# Designing an antibody Fv against a polymerase beta nucleotidyltransferase domain-containing protein

The target is a polymerase beta nucleotidyltransferase domain-containing protein from Candidatus Lokiarchaeota archaeon.

Target sequence: MVDSKGLRSLNDIINQIKEDFSFISENPNILGVFLYGSTIYRAHHHRSDIDVCVVTKYKKLVKAYNYIMENLNRNIHEYDIRFFKGLPLKIQGEIMENGVLVVSKNKYELYEYLFPYRKKYEDWKFKITYCM

Starting Fv, numbered sequentially along each chain: VH: EVQLVESGGDLVKPGGSLKLSCAASGFTISDYNISWVRQTPDKRLEWVATIIYVIDVTYYPDSVKGRFTISRDNAKNTLYLQMSSLKSEDSAMYYCARNRWRQRGGLAYWGQGTLVTVSA VL: DIVMTQSPSSLTVTAGEKVTMSCTSSQSLSLRRSGNSRLTWYQQKPGQPPKVLIYWGTTRASGVPDRFTGSGSGTDFTLTISSVQAEDLAVYYCQNHKPFSITFGGGTKLELK

Predicted complex (target, then binder):
């Protein structure tokens, strides 16, 4: 729902992502799509990018990039699409802790893929806390 | 306001090298796909190089692959095109251009260009 | 690479006439599950860089007059100017923007009598 100032509810954004990224169910190498960033915490302006993160098990991100760009409709211009393994560790951690999983065909496979990243992030947090 | 300003165009001899710069303002260069496009004297447009920020990949047409390298300096908010083994057919106006949106859309923002002439 | 072919290479018309120019690609530019295509039309006036007219094959860019219409799908695309004005004198380019295969057509030059 968009109010008089162009703000959209979090649920409206989640439903849009579900619709727009429903095609990933046809590709077993795309494990899930997260909503993350400032959109989770605040009403979103229709002119602002929606931060989404794609989790893929493709070794070369160019394959995932091509698949997403070939299958997503023109509403993609509202998204800033990033790939999980290409993000800095701090942002990966934010997604795992606070991100909204919007689309995933197999959550067990997704969380198994994420597990080593979660361990790395917890180790990094420990070092930051005790090295200050 | 989005602005792109190219510089570094010059007259060079065949086989020579040249480095072009594109200073960006009004946006963060590492958040957008950005390209070099050239226009030859016959007015043909030819894409020359692109950097895809989300996967950190550069790509080029066969006509310049191995001779040209696109790069960026995020601290200076500047895009570069390193050209080597220059040929007369590389003579053109060189533009840097940004997509309308971060990852898609047409090239909506262009600089005014910098002229490269390769002549004996 | 995807080859983009434009025709005709030039047109000479009278102000107020309808103009149609074509662009064909060697491969389909269709987006899956939509009527949109990975095709952009540009207008370039003398001494200026190109300017986007049409995104996605059919969507006019902000500030582009209604007389400009993009149509077509798959491999065959058309730019139509319903009533040519003096300020429309330019070269028009089509561009494929499929990932990793960016190419331009050779251009159509529009002139008035």
């Amino acid at each position: 729902m968009v109010d008089s100032k162009g703000l959209r509810s979090l649920n409206d954004i989640i439903n849009q992502i579900k619709e727009d990224f429903s095609f990933i169910s046809e590709n077993p190498n795309i494990l899930g799509v997260f909503l993350y960033g400032s959109t989770i915490y605040r009403a979103h302006h229709h002119r602002s990018d929606i931060d989404v993160c794609v989790v893929t098990k493709y070794k070369k991100l160019v394959k995932a990039y091509n698949y997403i760009m070939e299958n997503l409709n023109r509403n993609i211009h509202e998204y800033d699409i990033r790939f999980f393994k290409g993000l800095p560790l701090k942002i990966q951690g934010e997604i795992m802790e606070n991100g909204v999983l919007v689309v995933s065909k197999n959550k067990y496979e997704l969380y198994e893929y994420l597990f080593p990243y979660r361990k790395k992030y917890e180790d990094w947090k420990f070092k930051i806390t005790y090295c200050m | 306001e989005v602005q792109l300003v190219e510089s570094g165009g010059d007259l060079v001899k065949p086989g020579g090298s040249l480095k072009l710069s594109c200073a960006a303002s009004g946006f963060t260069i590492s958040d957008y796909n950005i390209s070099w496009v050239r226009q030859t004297p016959d007015k043909r447009l030819e894409w020359v190089a692109t950097i895809i920020y989300v996967i950190d990949v550069t790509y080029y047409p066969d006509s310049v692959k191995g001779r040209f390298t696109i790069s960026r300096d995020n601290a200076k908010n500047t895009l570069y095109l390193q050209m080597s083994s220059l040929k007369s057919e590389d003579s053109a106006m060189y533009y840097c251009a940004r997509n309308r949106w971060r990852q898609r859309g047409g090239l909506a923002y262009w600089g005014q260009g910098t002229l490269v002439t390769v002549s004996a | 690479d995807i080859v983009m072919t434009q025709s005709p290479s030039s047109l000479t018309v009278t102000a107020g006439e309808k103009v149609t120019m074509s662009c064909t690609s060697s491969q389909s530019l269709s987006l899956r599950r939509s009527g949109n295509s990975r095709l952009t039309w540009y207008q370039q006036k003398p001494g200026q860089p190109p300017k986007v007219l049409i995104y996605w094959g059919t969507t006019r860019a902000s500030g582009v007059p209604d007389r400009f219409t993009g149509s077509g799908s798959g491999t065959d695309f058309t730019l139509t100017i319903s009533s040519v004005q003096a300020e429309d004198l330019a070269v028009y380019y089509c561009q494929n923007h499929k990932p990793f295969s960016i190419t331009f057509g050779g251009g159509t030059k529009l002139e008035l009598k």

The structures and effects described here are computed predictions, plausible but not verified by measurement.

## The heavy-chain rim

What happens when we change heavy Ser30 to Gly and heavy Tyr59 to Phe?

Prediction: The variant scores above the starting design and becomes the baseline. Neither position touches the target consistently, before or after, and light Pro99 loses its contact with target Met69. The contacts do not explain the gain.

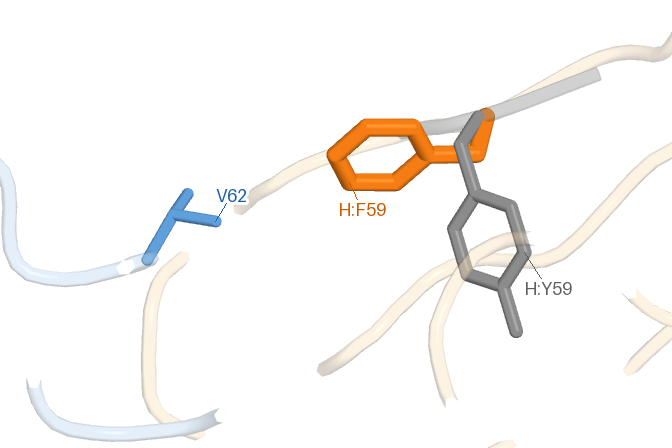
Heavy Tyr59 to Phe beside target Val62, with the old side chain gray, the new one orange and the target blue. Throughout, dashed lines are the polar contacts of just the one model drawn; some don't hold up in repeat predictions, and the text doesn't count them.

## Around target Glu70 and Asp80

How does the baseline respond to heavy Tyr53 to Asn, light Leu31 to Met and light Arg38 to Lys?

Prediction: The effect is negative. Heavy Tyr53 hydrogen-bonds to target Asp80 and lies against target Arg82, whereas the shorter Asn holds neither. Light Lys38 gains a salt bridge to target Glu70 and light Met31 meets target Asn73, apparently without making up the difference.

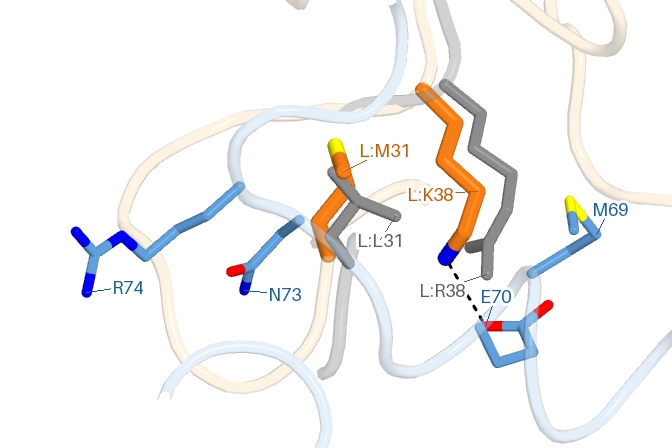
Light Arg38 to Lys and Leu31 to Met, with target Met69, Glu70, Asn73 and Arg74.

What about light Arg32 to Asp with light Asn36 to Thr?

Prediction: This is expected to be a much weaker binder. Light residue 32 trades a salt bridge to target Glu26 and a hydrogen bond to target Asn71 for a backbone hydrogen bond with target Asn73. Light residue 36 loses a glancing contact with target Arg74. An acid may be unwelcome near the target's glutamates.

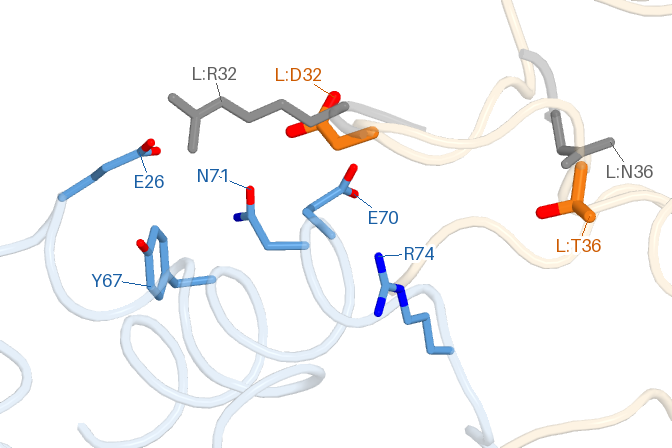
Light Arg32 to Asp and Asn36 to Thr, with target Glu26, Glu70, Asn71 and Arg74.

## The heavy-chain loops and light CDR3

Where do heavy Arg102 to Tyr, heavy Arg104 to Val and light Pro99 to Phe take us?

Prediction: The variant scores below the baseline. Heavy Tyr102 still touches target Asp80 but cannot keep the salt bridge to target Asp49. Heavy Val104 gives up hydrogen bonds to the backbone of target Met69, Leu72 and Asn73, resting instead on Ile76 and His77. Light Phe99 only grazes the target. Losing a positive charge beside the aspartates is one plausible cost.

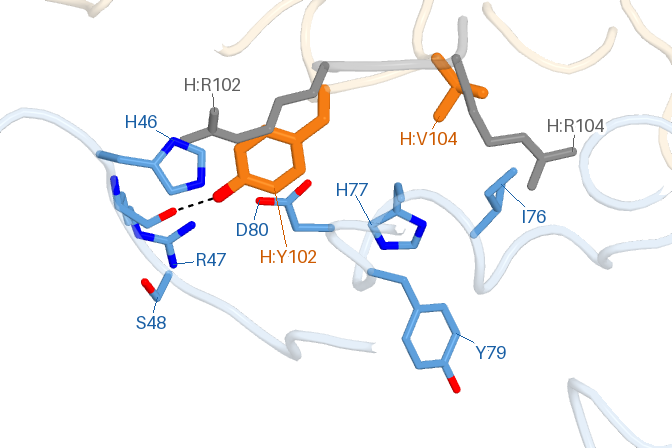
Heavy Arg104 to Val and Arg102 to Tyr, with target Ile76, His77, Tyr79 and Asp80.

What if we make heavy Ile55 to Ala, heavy Arg102 to Ala and light Pro99 to Ala?

Prediction: Modelled affinity is far lower, and the Fv shifts on the target. Heavy Ile55 nestles among target Leu61, Val62, Tyr65 and Phe83, a hydrophobic patch that Ala no longer engages. Heavy Ala102 loses the salt bridge to target Asp49, and light Ala99 loses proline's faint contacts. Both heavy-chain losses probably matter.

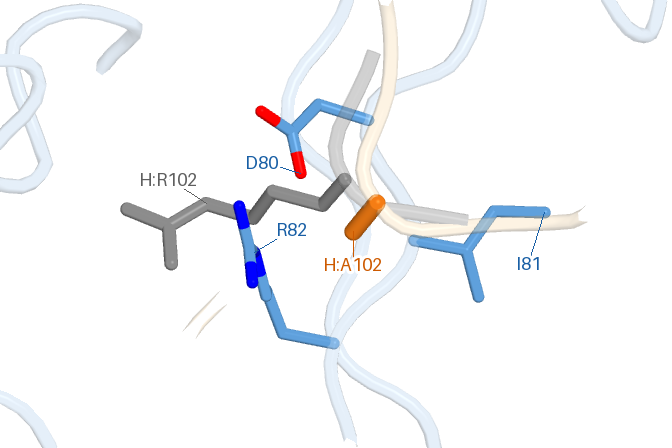
Heavy Arg102 to Ala near target Asp80, Ile81 and Arg82, with the old binder overlaid on the new pose.

How do heavy Tyr53 to Lys, heavy Trp101 to Tyr and light Arg38 to Lys fare?

Prediction: They are predicted to destabilize the complex greatly. Heavy Lys53 loses the hydrogen bond to target Asp80 and brings a positive charge near target Arg82. That repulsion is a likely cause, since heavy Tyr101 still meets target His77 and light Lys38 pairs with target Glu70.

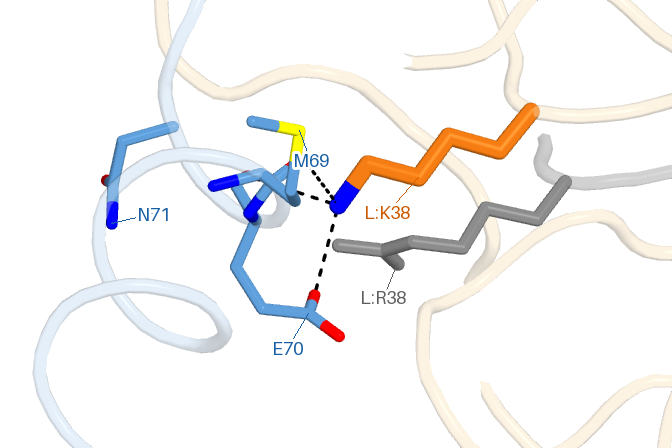
Light Arg38 to Lys, with target Met69, Glu70 and Asn71.

What follows from heavy Val54 to Ala, heavy Arg104 to Gly and light Phe100 to Val?

Prediction: This is expected to be a stronger binder, and all three substitutions join the baseline. Heavy Ala54 keeps target Tyr65 and exchanges Arg82 for Phe83. Heavy Gly104 has no lasting contact, and light Val100 only brushes the surface. Elsewhere, salt bridges form from heavy Asp31 to target Arg82 and from heavy Arg102 to target Asp80, while heavy Phe59 reaches target Val62. Smaller side chains may let their neighbours settle better, even though heavy Gln103 loses hydrogen bonds.

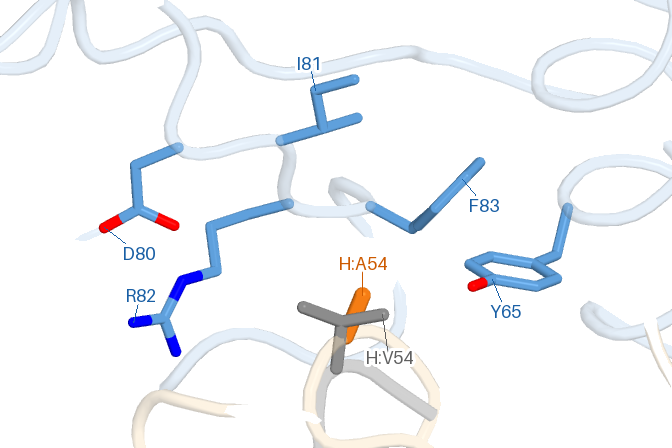
Heavy Val54 to Ala, with target Tyr65, Arg82 and Phe83.

And heavy Val57 to Ala with heavy Thr58 to Ser?

Prediction: The effect is positive, so both carry forward into the baseline. Neither position holds the target in either form, although light Val100 now rests against target Tyr65. Any benefit is presumably indirect, perhaps through loop shape.

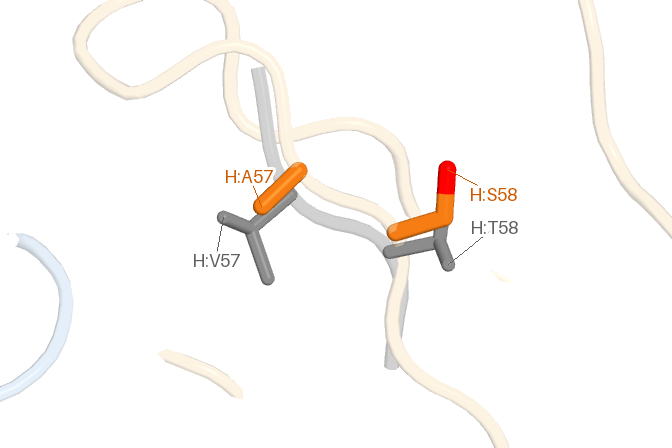
Heavy Val57 to Ala and Thr58 to Ser, with no target residue close enough to show.

## The two chains around target Tyr65 and Arg74

What do heavy Ile55 to Asn and light Thr59 to Asn do?

Prediction: The variant scores far below the baseline. Heavy Asn55 touches target Leu61 and hydrogen-bonds to its backbone, but lets go of the rest of the hydrophobic patch. Light Asn59 loses the hydrogen bond to target Arg74. A polar amide seems a poor replacement for isoleucine here, despite their similar size.

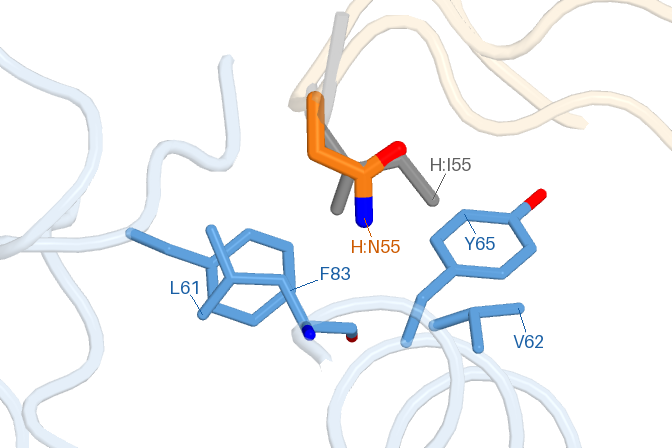
Heavy Ile55 to Asn, with target Leu61, Val62, Tyr65 and Phe83.

What should we expect from light Arg32 to Gln, light Trp56 to Leu and light Thr59 to Trp?

Prediction: Computed affinity is about the same, and the baseline stays. Light Gln32 only skims target Glu70 and Asn71. Light Leu56 and Trp59 both lean on target Arg74, which loses its hydrogen bonds to light residues 36 and 59. The new packing may offset the lost polar contacts.

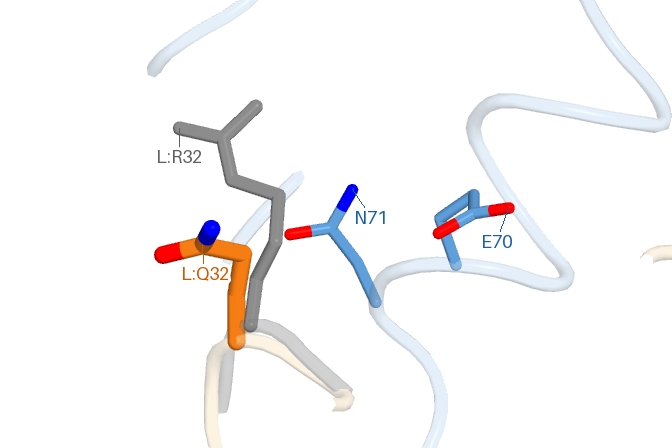
Light Arg32 to Gln, with target Glu70 and Asn71.

How about heavy Gln103 to Thr with light Arg32 to His?

Prediction: The variant scores roughly level with the baseline and is not kept. Heavy Thr103 retains target Met69 and Ile76, swapping a hydrogen bond to the backbone of target Tyr79 for one to Tyr65. Light His32 preserves the contact with target Asn71 and the backbone-to-backbone bond with Glu70, which needs no particular side chain.

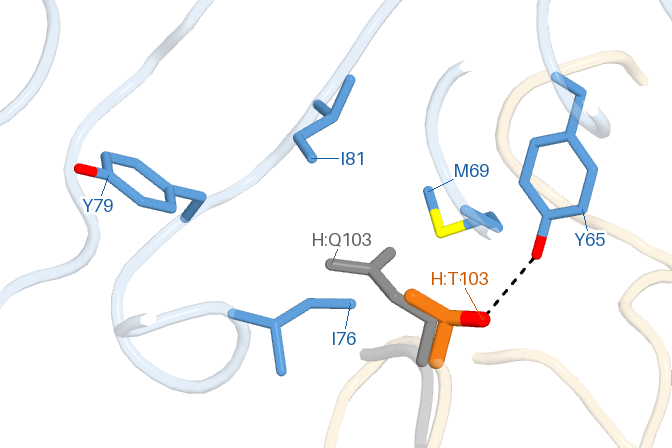
Heavy Gln103 to Thr, with target Tyr65, Met69, Ile76 and Tyr79.

What comes of heavy Phe59 to Tyr together with heavy Arg100 to Tyr?

Prediction: The effect is about neutral, leaving the baseline in place. Either ring at heavy 59 covers target Val62, suggesting room for the hydroxyl, and heavy residue 100 has no consistent contact in either form.

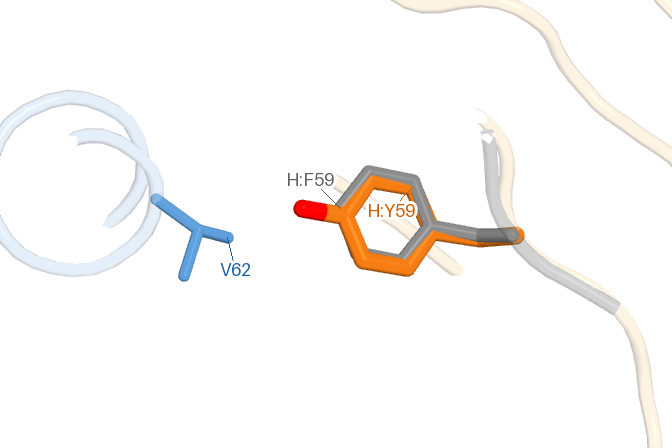
Heavy Phe59 to Tyr, with target Val62.

What happens with heavy Asn33 to Pro and heavy Arg102 to Phe?

Prediction: A much weaker binder is expected, in a shifted pose. Heavy Pro33 loses the hydrogen bond to target Tyr65. Heavy Phe102 lies against target Tyr65, Arg82 and Phe83, abandoning the salt bridges to Asp49 and Asp80. Heavy Asp31 also loses its salt bridge, and heavy Tyr53 its usual contacts. Aromatic packing apparently cannot replace this polar network.

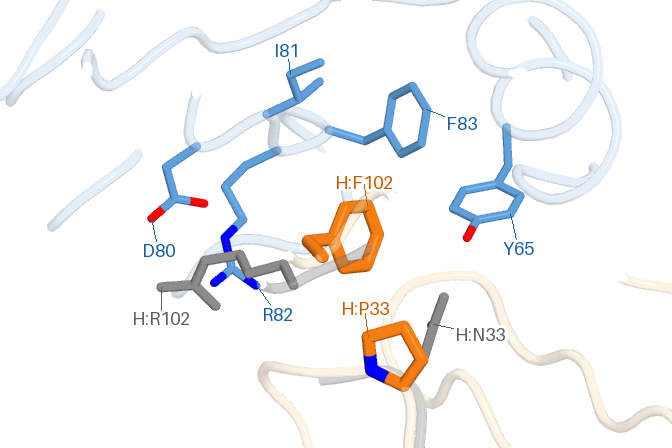
Heavy Arg102 to Phe and Asn33 to Pro near target Tyr65, Asp80, Arg82 and Phe83, with the old binder overlaid on the new pose.

## Heavy CDR2 and the surface at target Glu26

How do heavy Ile52 to Tyr, light Arg33 to Tyr and light Pro99 to Leu compare with the baseline?

Prediction: Modelled affinity is essentially unchanged, and none is kept. Heavy Tyr52 stays against target Tyr65, and light Leu99 keeps target Asn66 while trading Tyr65 and Met69 for Glu70. Light Tyr33 hydrogen-bonds to target Glu26 as light Arg32 takes over the salt bridge, which may compensate.

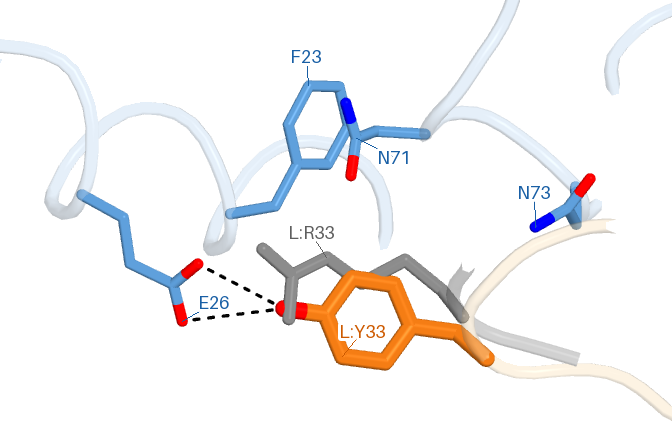
Light Arg33 to Tyr, with target Phe23, Glu26, Asn71 and Asn73.

What is the effect of heavy Ala54 to Arg, heavy Ile55 to Val and light Arg33 to His?

Prediction: It is strongly negative. Heavy Arg54 pairs with target Asp80 but sits near the like charge of target Arg82, and heavy Asp31 and Tyr53 lose their contacts there. Heavy Val55 retains only a faint touch on target Phe83, while light His33 releases target Phe23, Glu26 and Asn71. Any of these could contribute.

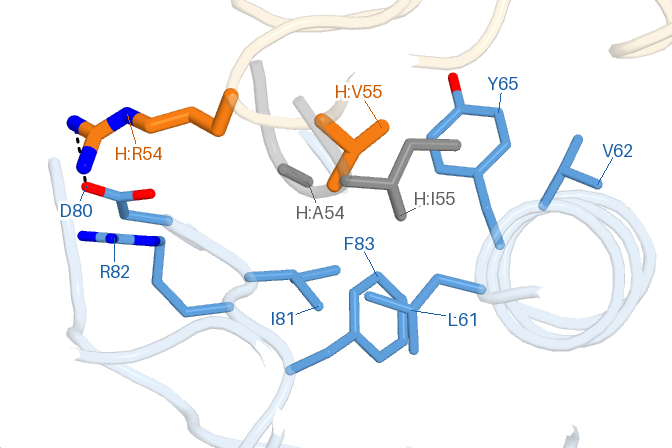
Heavy Ala54 to Arg and Ile55 to Val, with target Leu61, Val62, Tyr65, Asp80, Arg82 and Phe83.

## The whole interface

The best design scores far above the start. It carries heavy Ser30 to Gly, Val54 to Ala, Val57 to Ala, Thr58 to Ser, Tyr59 to Phe and Arg104 to Gly, plus light Phe100 to Val.

Final sequence: VH: EVQLVESGGDLVKPGGSLKLSCAASGFTIGDYNISWVRQTPDKRLEWVATIIYAIDASFYPDSVKGRFTISRDNAKNTLYLQMSSLKSEDSAMYYCARNRWRQGGGLAYWGQGTLVTVSA VL: DIVMTQSPSSLTVTAGEKVTMSCTSSQSLSLRRSGNSRLTWYQQKPGQPPKVLIYWGTTRASGVPDRFTGSGSGTDFTLTISSVQAEDLAVYYCQNHKPVSITFGGGTKLELK

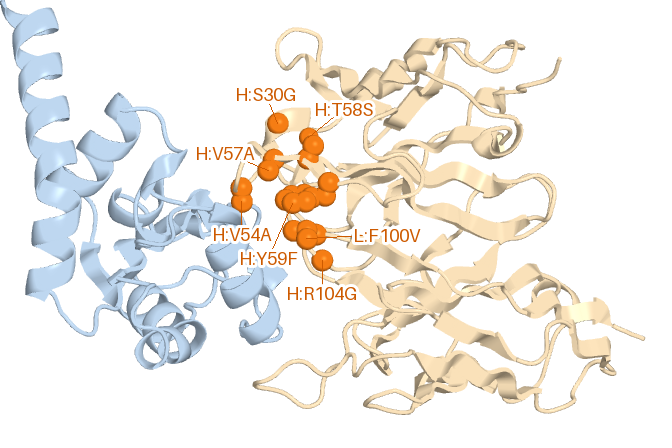
The final complex, with the target pale blue, the binder pale orange and side chains that differ from the start as orange spheres.

The predictions favor Ile at heavy 55 to cover target Leu61, Val62, Tyr65 and Phe83. Beside that patch they favor a polar network: heavy Arg102 against target Asp49 and Asp80, heavy Tyr53 across target Asp80 and Arg82, heavy Asp31 paired with target Arg82, and heavy Asn33 bonded to target Tyr65. Smaller residues at heavy 54, heavy 104 and light 100 are favored as a set, as are those at heavy 57 and 58. On the light chain, a polar partner for target Glu26 and some contact with target Arg74 appear useful, with latitude in the side chains.

Because the substitutions come in groups, these individual roles remain inferences. The predictions argue against shrinking heavy 55 or making it polar, replacing heavy Tyr53, removing the charge at heavy 102, adding positive charge beside target Arg82, and placing an acid at light 32.